# A nanobody against a putative pre-16S rRNA nuclease

The target was a putative pre-16S rRNA nuclease from *Bacteroides fragilis*. Its binding site combined a stretch of strand, neighboring helices and short loops. All structures and outcomes described here were predicted by computation, and none was measured in an experiment.

Target sequence: MSRIVAIDYGRKRTGIAVSDTMQIIANGLTTVPTHELLDFITNYVKQESVERIIIGLPKQMNNEVSENMKNIEPFVRSLKKRLPDMPVEYVDERFTSVLAHRTMLEAGLKKKDRQNKALVDEISATIILQSYLETKRL

Starting nanobody: QVQLQESGGGLVQAGGSLRLSCAASGTTLGLNNSGWYRQAPGKEREFVATINSVGVEVYADSVKGRFTISRDNAKNTVYLQMNSLKPEDTAVYYCAVTVPRSRGTQYWGQGTQVTVSS

Modelled complex:
């Protein structure tokens, strides 16, 4: 088996998480400016064995396509051109921001640190990936 | 600097229990993946259990139902409760922490010996 990469795509910042090579557990990798995302992912896949990329699908409570989805589709088209043999899959990301903030609170972070948007994005990507890994293990 | 200190290993009869502890400094365990690996003589190091930043616990099939991982954020410590121990569980047990903000850098403790006799 090889790694799975999860992307929590944002308009300005994108959180990234990766699994271990055995696909057991998710961990955050980094947060990058979104305009650097394509190059970052392309370079990461050249250096690490990656089986699949998953991207959080930003559904709203009423299942309407969010404005952010309009930005995700062009990115995915560019990604598939750069990595034509790499599977890319959308996954549901509802409530990941709430869970990320709860994680930071339970870890004992102070309010200033809990407002760190890059950390929130990174933890959100971890939540997306861990949920995916648990479903896949069934 | 991330430092990990294991304790709680020892000699125990089959069917017995041990609790391993891993105290961390230089990082906040509640934001990281932390867990346990083990290495028996002549074998590769193998995964035992881990708990990630969002509290998800994952176990190797060989220990499911017998081992429990937990984390105490106030003490910055991760535990492995090992019940119903078997001779096959004999190994050096290592604490490991994966730190996201360091590009997934993994830190290891020195290990603690667990020996399960018949």
């Amino acid at each position: 088996m090889s790694r799975i990469v999860a992307i929590d795509y944002g308009r300005k910042r994108t959180g990234i998480a990766v699994s271990d090579t055995m696909q057991i557990i998710a961990n955050g990798l980094t947060t990058v400016p979104t305009h650097e995302l394509l190059d970052f992912i392309t370079n990461y896949v050249k250096q690490e064995s990656v089986e699949r990329i998953i991207i959080g699908l930003p559904k709203q409570m009423n299942n309407e396509v969010s404005e952010n989805m309009k930005n995700i589709e062009p990115f995915v088209r560019s990604l598939k051109k750069r990595l034509p043999d790499m599977p890319v899959e959308y996954v549901d990301e509802r409530f990941t921001s709430v869970l990320a903030h709860r994680t930071m609170l339970e870890a004992g972070l102070k309010k200033k640190d809990r407002q760190n948007k890059a950390l929130v994005d990174e933890i959100s990507a971890t939540i997306i990936l861990q949920s995916y890994l648990e479903t896949k293990r069934l | 600097q991330v430092q990990l200190q294991e304790s709680g290993g020892g000699l125990v009869q089959a069917g017995g229990s041990l609790r391993l502890s891993c105290a961390a400094s230089g990082t906040t365990l509640g934001l990281n993946n932390s867990g346990w690996y083990r290495q028996a003589p002549g074998k590769e190091r193998e995964f035992v259990a881990t708990i990630n930043s969002v509290g998800v616990e994952v176990y190797a099939d060989s220990v499911k139902g017998r081992f429990t991982i937990s984390r105490d954020n106030a003490k910055n410590t991760v535990y492995l409760q090992m019940n119903s121990l078997k001779p096959e569980d004999t190994a050096v047990y290592y604490c490991a922490v994966t730190v996201p903000r360091s590009r997934g850098t993994q830190y290891w403790g020195q290990g603690t010996q667990v020996t399960v006799s018949s």

Residues are numbered sequentially along each chain, without antibody conventions. Initially, the binder's CDR1 loop reached target A107 and L109 through L31, and target I25 to N27 through N33. CDR2 lay across target I24, I25, I127 and Q130, while CDR3 met target N27, G28 and E122. Each round altered the best design so far, called the working design, and was compared with it. Changes were carried forward only if the variant ranked higher.

## The loops around the target strand

Round 1 combined G30E, P100L and R103Q, and the variant ranked lower. Binder P100 had rested against target N27, G28 and E122, while binder G30 and R103 had only grazed the surface. The variant could not be placed reliably on the target, so the cause remained unclear.

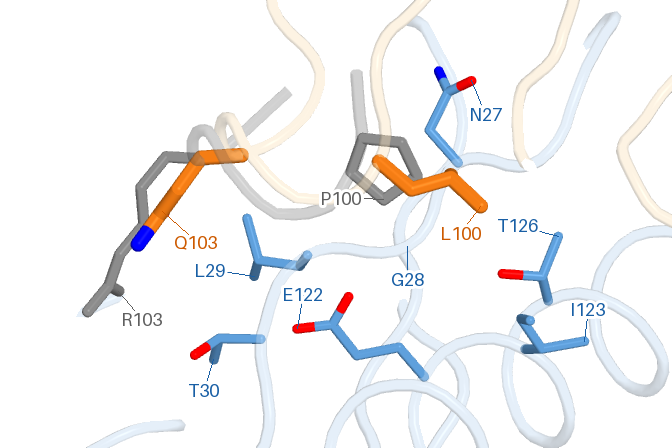
P100L and R103Q near target N27 to T30 and E122, with old side chains in gray, new ones in orange and target residues in blue. Throughout, dashed lines are the polar contacts of just the one model drawn; only those that persist from model to model count as bonds in the text.

In round 2, E57T left computed binding about the same. Neither glutamate nor threonine at this CDR2 position made lasting contact with the target, which probably explains why removing the charge mattered little.

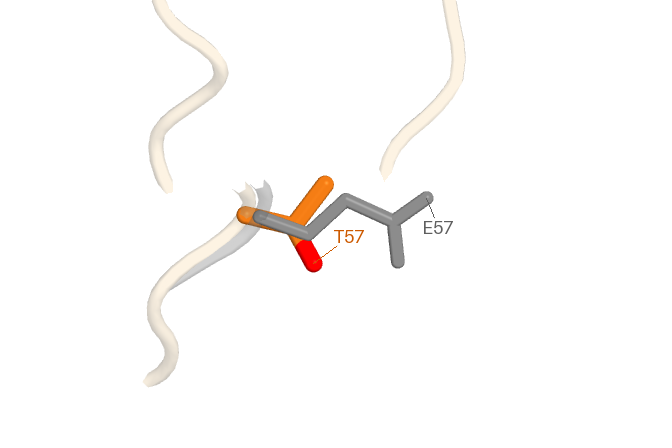
E57T, with no target residue close enough to be drawn.

Round 3 introduced T28I, V58A and P100L, and the ranking hardly moved. Binder I28 settled against target A107 and L109, whereas A58 only brushed target I24, which valine had covered. Binder L100 left target N27 and reached L119 and I123. Binder R103 also gained a backbone hydrogen bond to target L29 and contact with F40. Gains and losses may have cancelled.

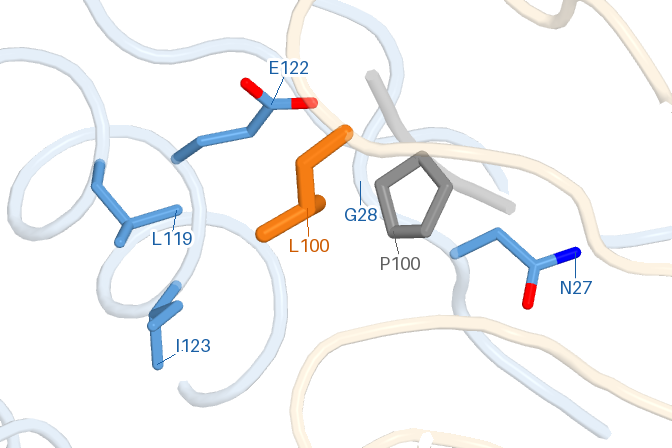
P100L among target N27, G28, L119, E122 and I123.

## The helical face and the L109 loop

With L31Y, V54L and Y59P in round 4, the modelled interaction got stronger. Binder Y31 kept target L109, exchanged A107 for L119 and D113, and formed a hydrogen bond to D113. Tyrosine plausibly suited this mixture of nonpolar and acidic neighbors. In CDR2, L54 lay against target T126, I127 and Q130, where the shorter valine had met T103 and I127. Binder position 59 had no persistent contact before or after. All three changes entered the working design, their separate contributions unknown.

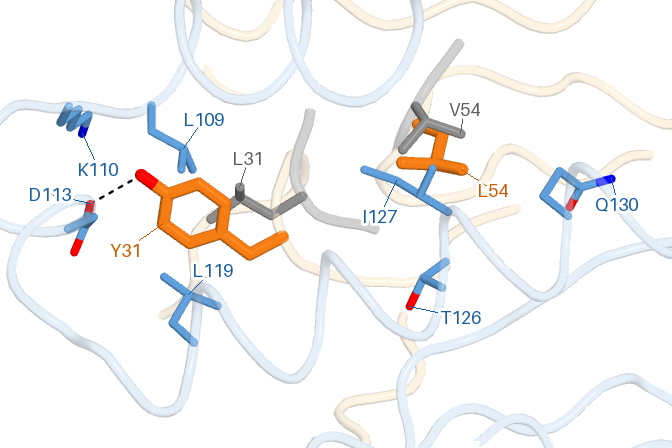
L31Y and V54L with target L109, D113, L119, T126, I127 and Q130.

## CDR3 and target E122

R103D, in round 5, was expected to leave affinity essentially unchanged. Neither residue engaged the target steadily in these models, consistent with a tolerated charge reversal. A new hydrogen bond from the backbone of binder N33 to target N27 brought no evident benefit.

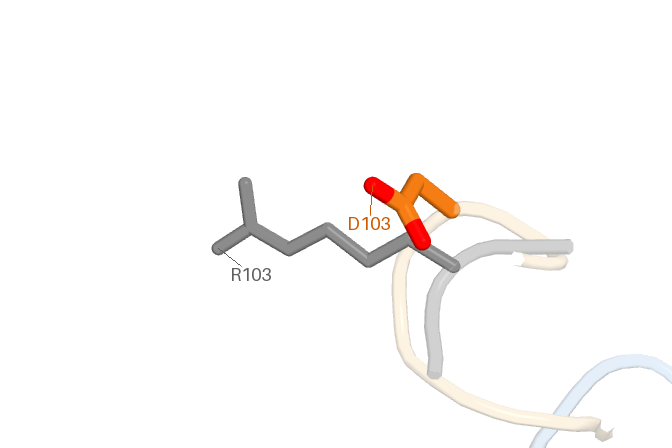
R103D, with no target residue near enough to show.

Round 6 paired P100V with R101I, and computed binding went down sharply. Binder P100 had contacted target G28 and L29, and R101 had formed a salt bridge with target E122. No dependable arrangement emerged for the variant. Two adjacent beta-branched residues, which fork close to the backbone, may have distorted the loop, but neither change was tested alone.

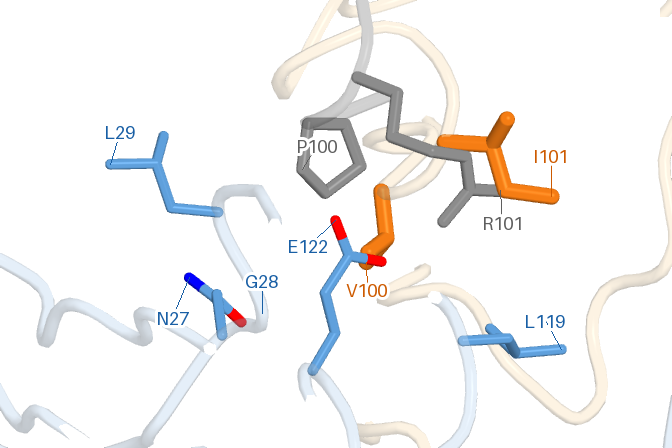
P100V and R101I beside target N27, G28, L29, L119 and E122.

## CDR2 over target I24, I25 and Q130

The modelled interaction got weaker with V56T in round 7. Valine had leaned on target Q130, and threonine touched both Q130 and I25. The two side chains have similar shapes, so the likely cost was replacing a methyl group with a hydroxyl that gained no hydrogen bond to the target.

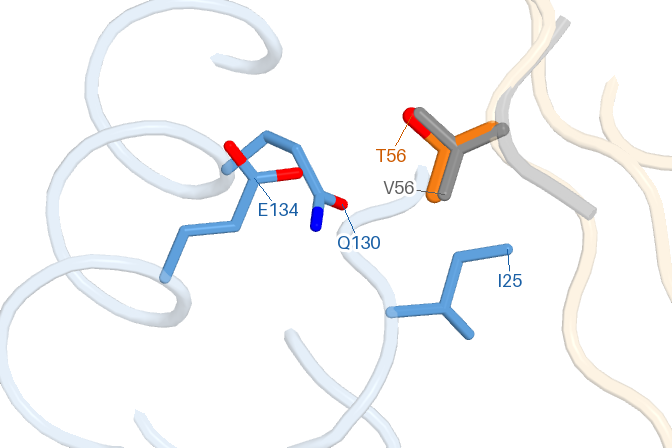
V56T next to target I25, Q130 and E134.

Computed binding went up with V58A in round 8. Binder V58 had contacted target I24 and I25, whereas alanine kept only I25. The contacts alone did not explain the gain, although a smaller side chain may have let CDR2 sit more comfortably. Earlier part of a neutral combination, A58 now joined the working design.

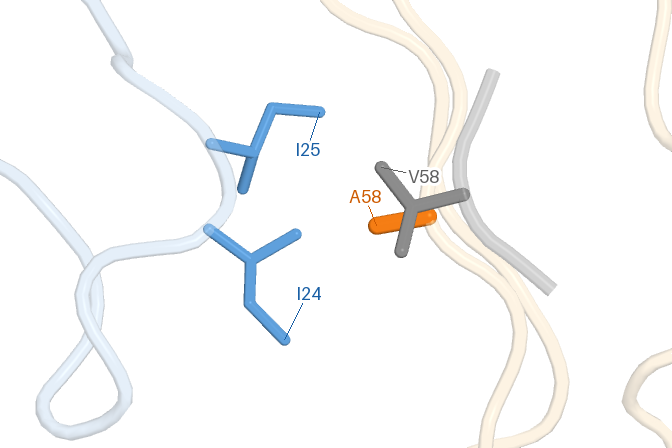
V58A beside target I24 and I25.

Round 9 applied V56T to this new background, and it again ranked lower. Binder V56 now touched target I25 and Q130, while threonine retained only Q130. The hydrogen bond between binder Y31 and target D113 also disappeared. The same outcome in two backgrounds, despite different contact changes, suggested a preference for a nonpolar side chain here.

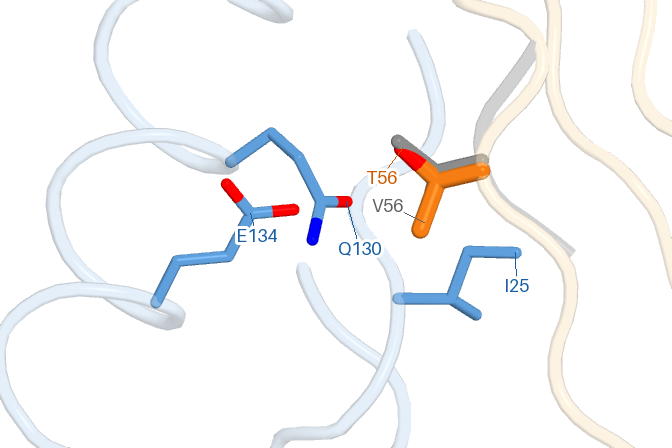
V56T with target I25, Q130 and E134.

## CDR1 and CDR2 between strand and helices

In round 10, S53R was expected to reduce affinity greatly. The small CDR2 serine had sat just within reach of target T103, I123 and T126, and the arginine variant had no convincing placement. There was probably too little room for a long, charged side chain, even though serine's own contacts were light.

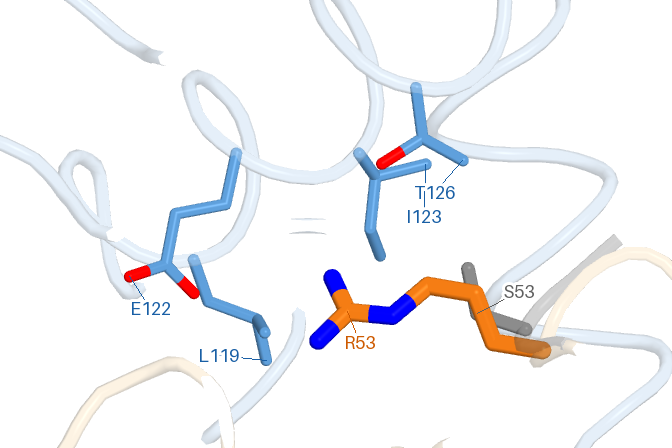
S53R near target L119, E122, I123 and T126.

Round 11 brought together G30W, Y31V and S53H, and ranked far lower. Binder W30 spread over target T103, M104, A107, L109 and I123, where glycine had only skimmed A107. Binder V31 kept target L109 and L119 but lost A107 and the hydrogen bond to D113, and H53 pressed against target I123. Added bulk at binder positions 30 and 53 may have crowded the interface despite the extra contacts.

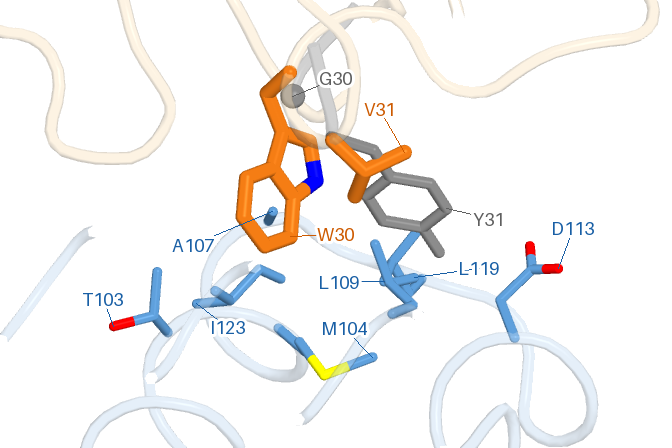
G30W and Y31V among target T103, M104, A107, L109, D113 and L119.

N33S and N52K made the modelled interaction much weaker in round 12. Binder N33 had lain against target N27. Binder N52 had touched target I25 and formed hydrogen bonds to Q130 and the backbone of A26. An asparagine amide can both donate and accept hydrogen bonds, which lysine's side chain cannot. Losing that network was a plausible cause, although the variant's position was too uncertain to tell.

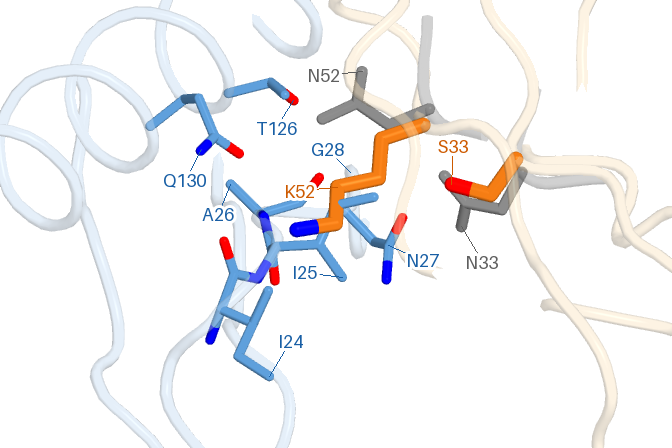
N33S and N52K, with the variant laid onto the earlier design's pose, near target I25, A26, N27 and Q130.

## Target L119 and the surrounding surface

Round 13 combined Y31I and R101L, and computed binding went up sharply. Binder I31 held target L109 and L119, giving up A107 and the hydrogen bond to D113. By this stage binder R101 lay against target A118 and L119 without its earlier salt bridge. Leucine kept those contacts, added target T31 and E122, and made a hydrogen bond to E122 through its own backbone.

Nearby, binder T28 gained target A107 and L109, while binder P100 shifted from target G28, L29 and E122 to L119. Nonpolar side chains from two loops thus gathered around target L119, a plausible source of the gain. Both changes were carried forward, and neither could be credited alone.

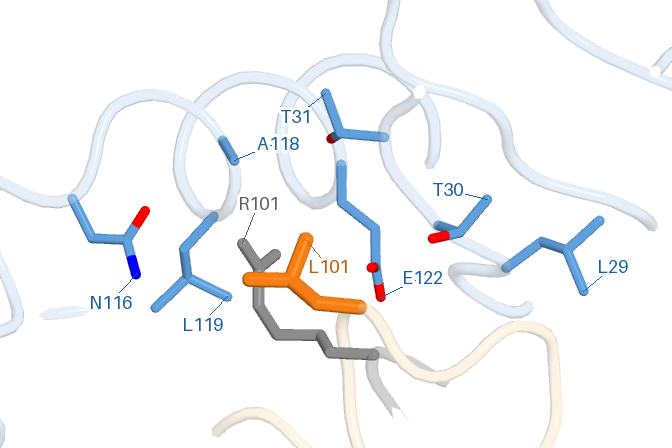
R101L among target T31, A118, L119 and E122.

The variant with T50R and L54M ranked lower in round 14. Binder M54 kept leucine's partners, target T126, I127 and Q130. Binder T50 had rested on target I25, but arginine made only glancing contact with D20, I25 and N27. Poorer packing there may have outweighed two additions, a contact from binder I31 to target I123 and a hydrogen bond from binder N33 to the backbone of target G28.

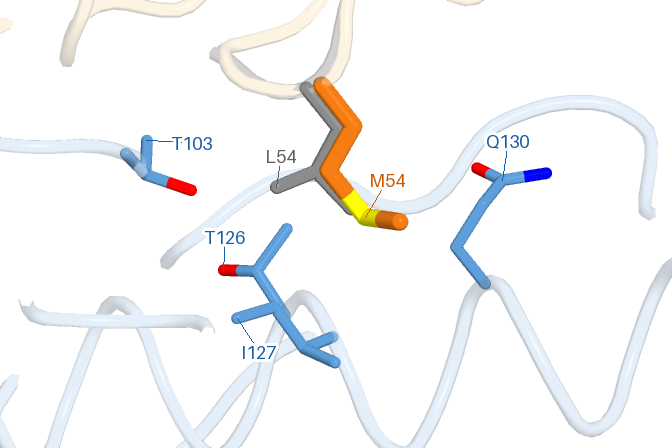
L54M with target T103, T126, I127 and Q130.

Round 15 tried T28I, I31M and P100Q, which together were expected to reduce affinity substantially. Binder I28 lost threonine's contacts with target A107 and L109. Binder M31 kept target L109 and reached M104, A107 and I123 but left L119, and binder Q100 exchanged target L119 for E122. Withdrawal of two side chains from target L119 offered one explanation.

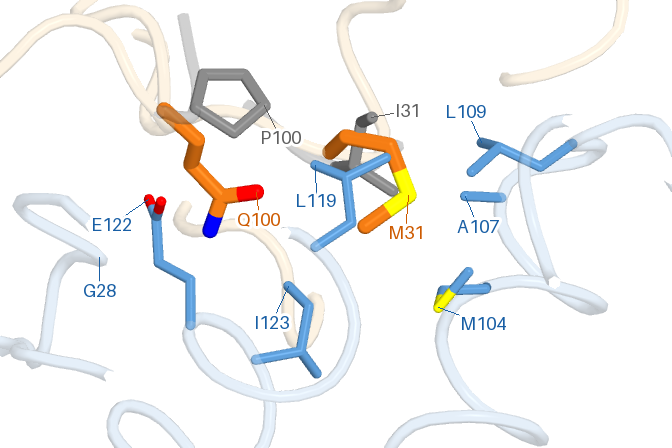
I31M and P100Q near target M104, A107, L109, L119, E122 and I123.

Computed binding went down steeply with I31K and S102Y in round 16. Binder I31 had contacted target L109 and L119, while S102 in CDR3 had lightly touched target L29 and T30. No trustworthy complex was obtained. Placing a charge between two leucines was probably costly, though the bulky tyrosine could also have contributed.

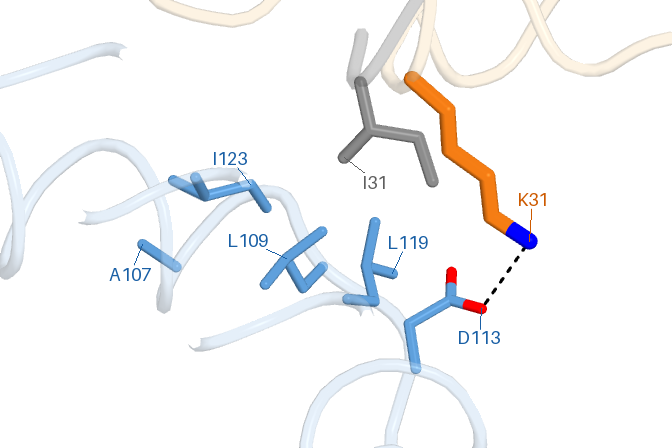
I31K among target A107, L109, D113, L119 and I123.

In round 17, P100N and R103L weakened the modelled interaction. Binder L103 preserved the contacts arginine now made with target T30 and F40, along with the backbone hydrogen bond to L29. Binder N100 kept target L119 and added E122, and binder I31 gained target I123. These contacts did not account for the decline; loss of proline's rigidity was one possibility.

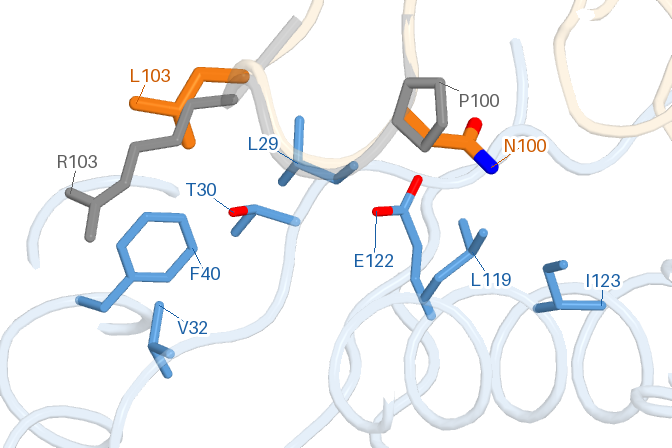
P100N and R103L with target L29, T30, F40, L119 and E122.

## The whole interface

The best design was the one from round 13. It carried L31I, V54L, V58A, Y59P and R101L relative to the start, ranked far higher, and had a confidently predicted interface.

Final sequence: QVQLQESGGGLVQAGGSLRLSCAASGTTLGINNSGWYRQAPGKEREFVATINSLGVEAPADSVKGRFTISRDNAKNTVYLQMNSLKPEDTAVYYCAVTVPLSRGTQYWGQGTQVTVSS

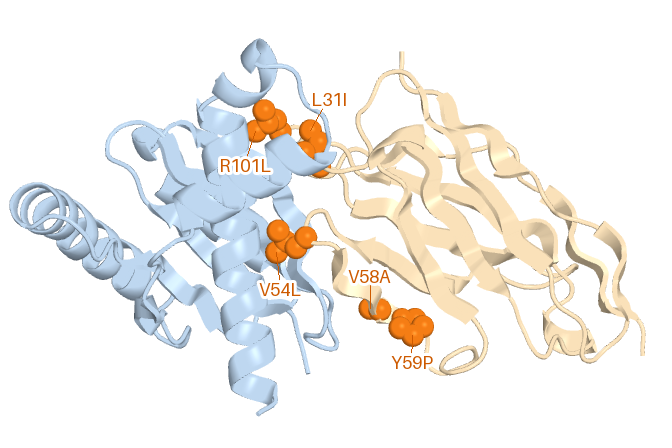
The final complex, with the target in pale blue, the binder in pale orange and side chains that differ from the start as orange spheres.

The predictions favored nonpolar coverage of target L109 and L119, supplied by binder I31, P100 and L101. In CDR2, they favored leucine at position 54 against target T126, I127 and Q130, with nonpolar V56 and small A58 beside target I25. Of these preferences, only the last two rested on single changes. The preferred design also kept binder T50 against target I25, the amides of binder N33 and N52 for hydrogen bonds to target N27, A26 and Q130, and backbone pairing between binder R103 and target L29.

The predictions disfavored threonine at binder position 56 and arginine at 53. Combined changes also cautioned against bulk at binder position 30, positive charge at 31, 50 or 52, and replacement of P100. Overall, they favored modest hydrophobic side chains around a preserved set of hydrogen bonds, and additional contacts alone were a poor guide to computed binding.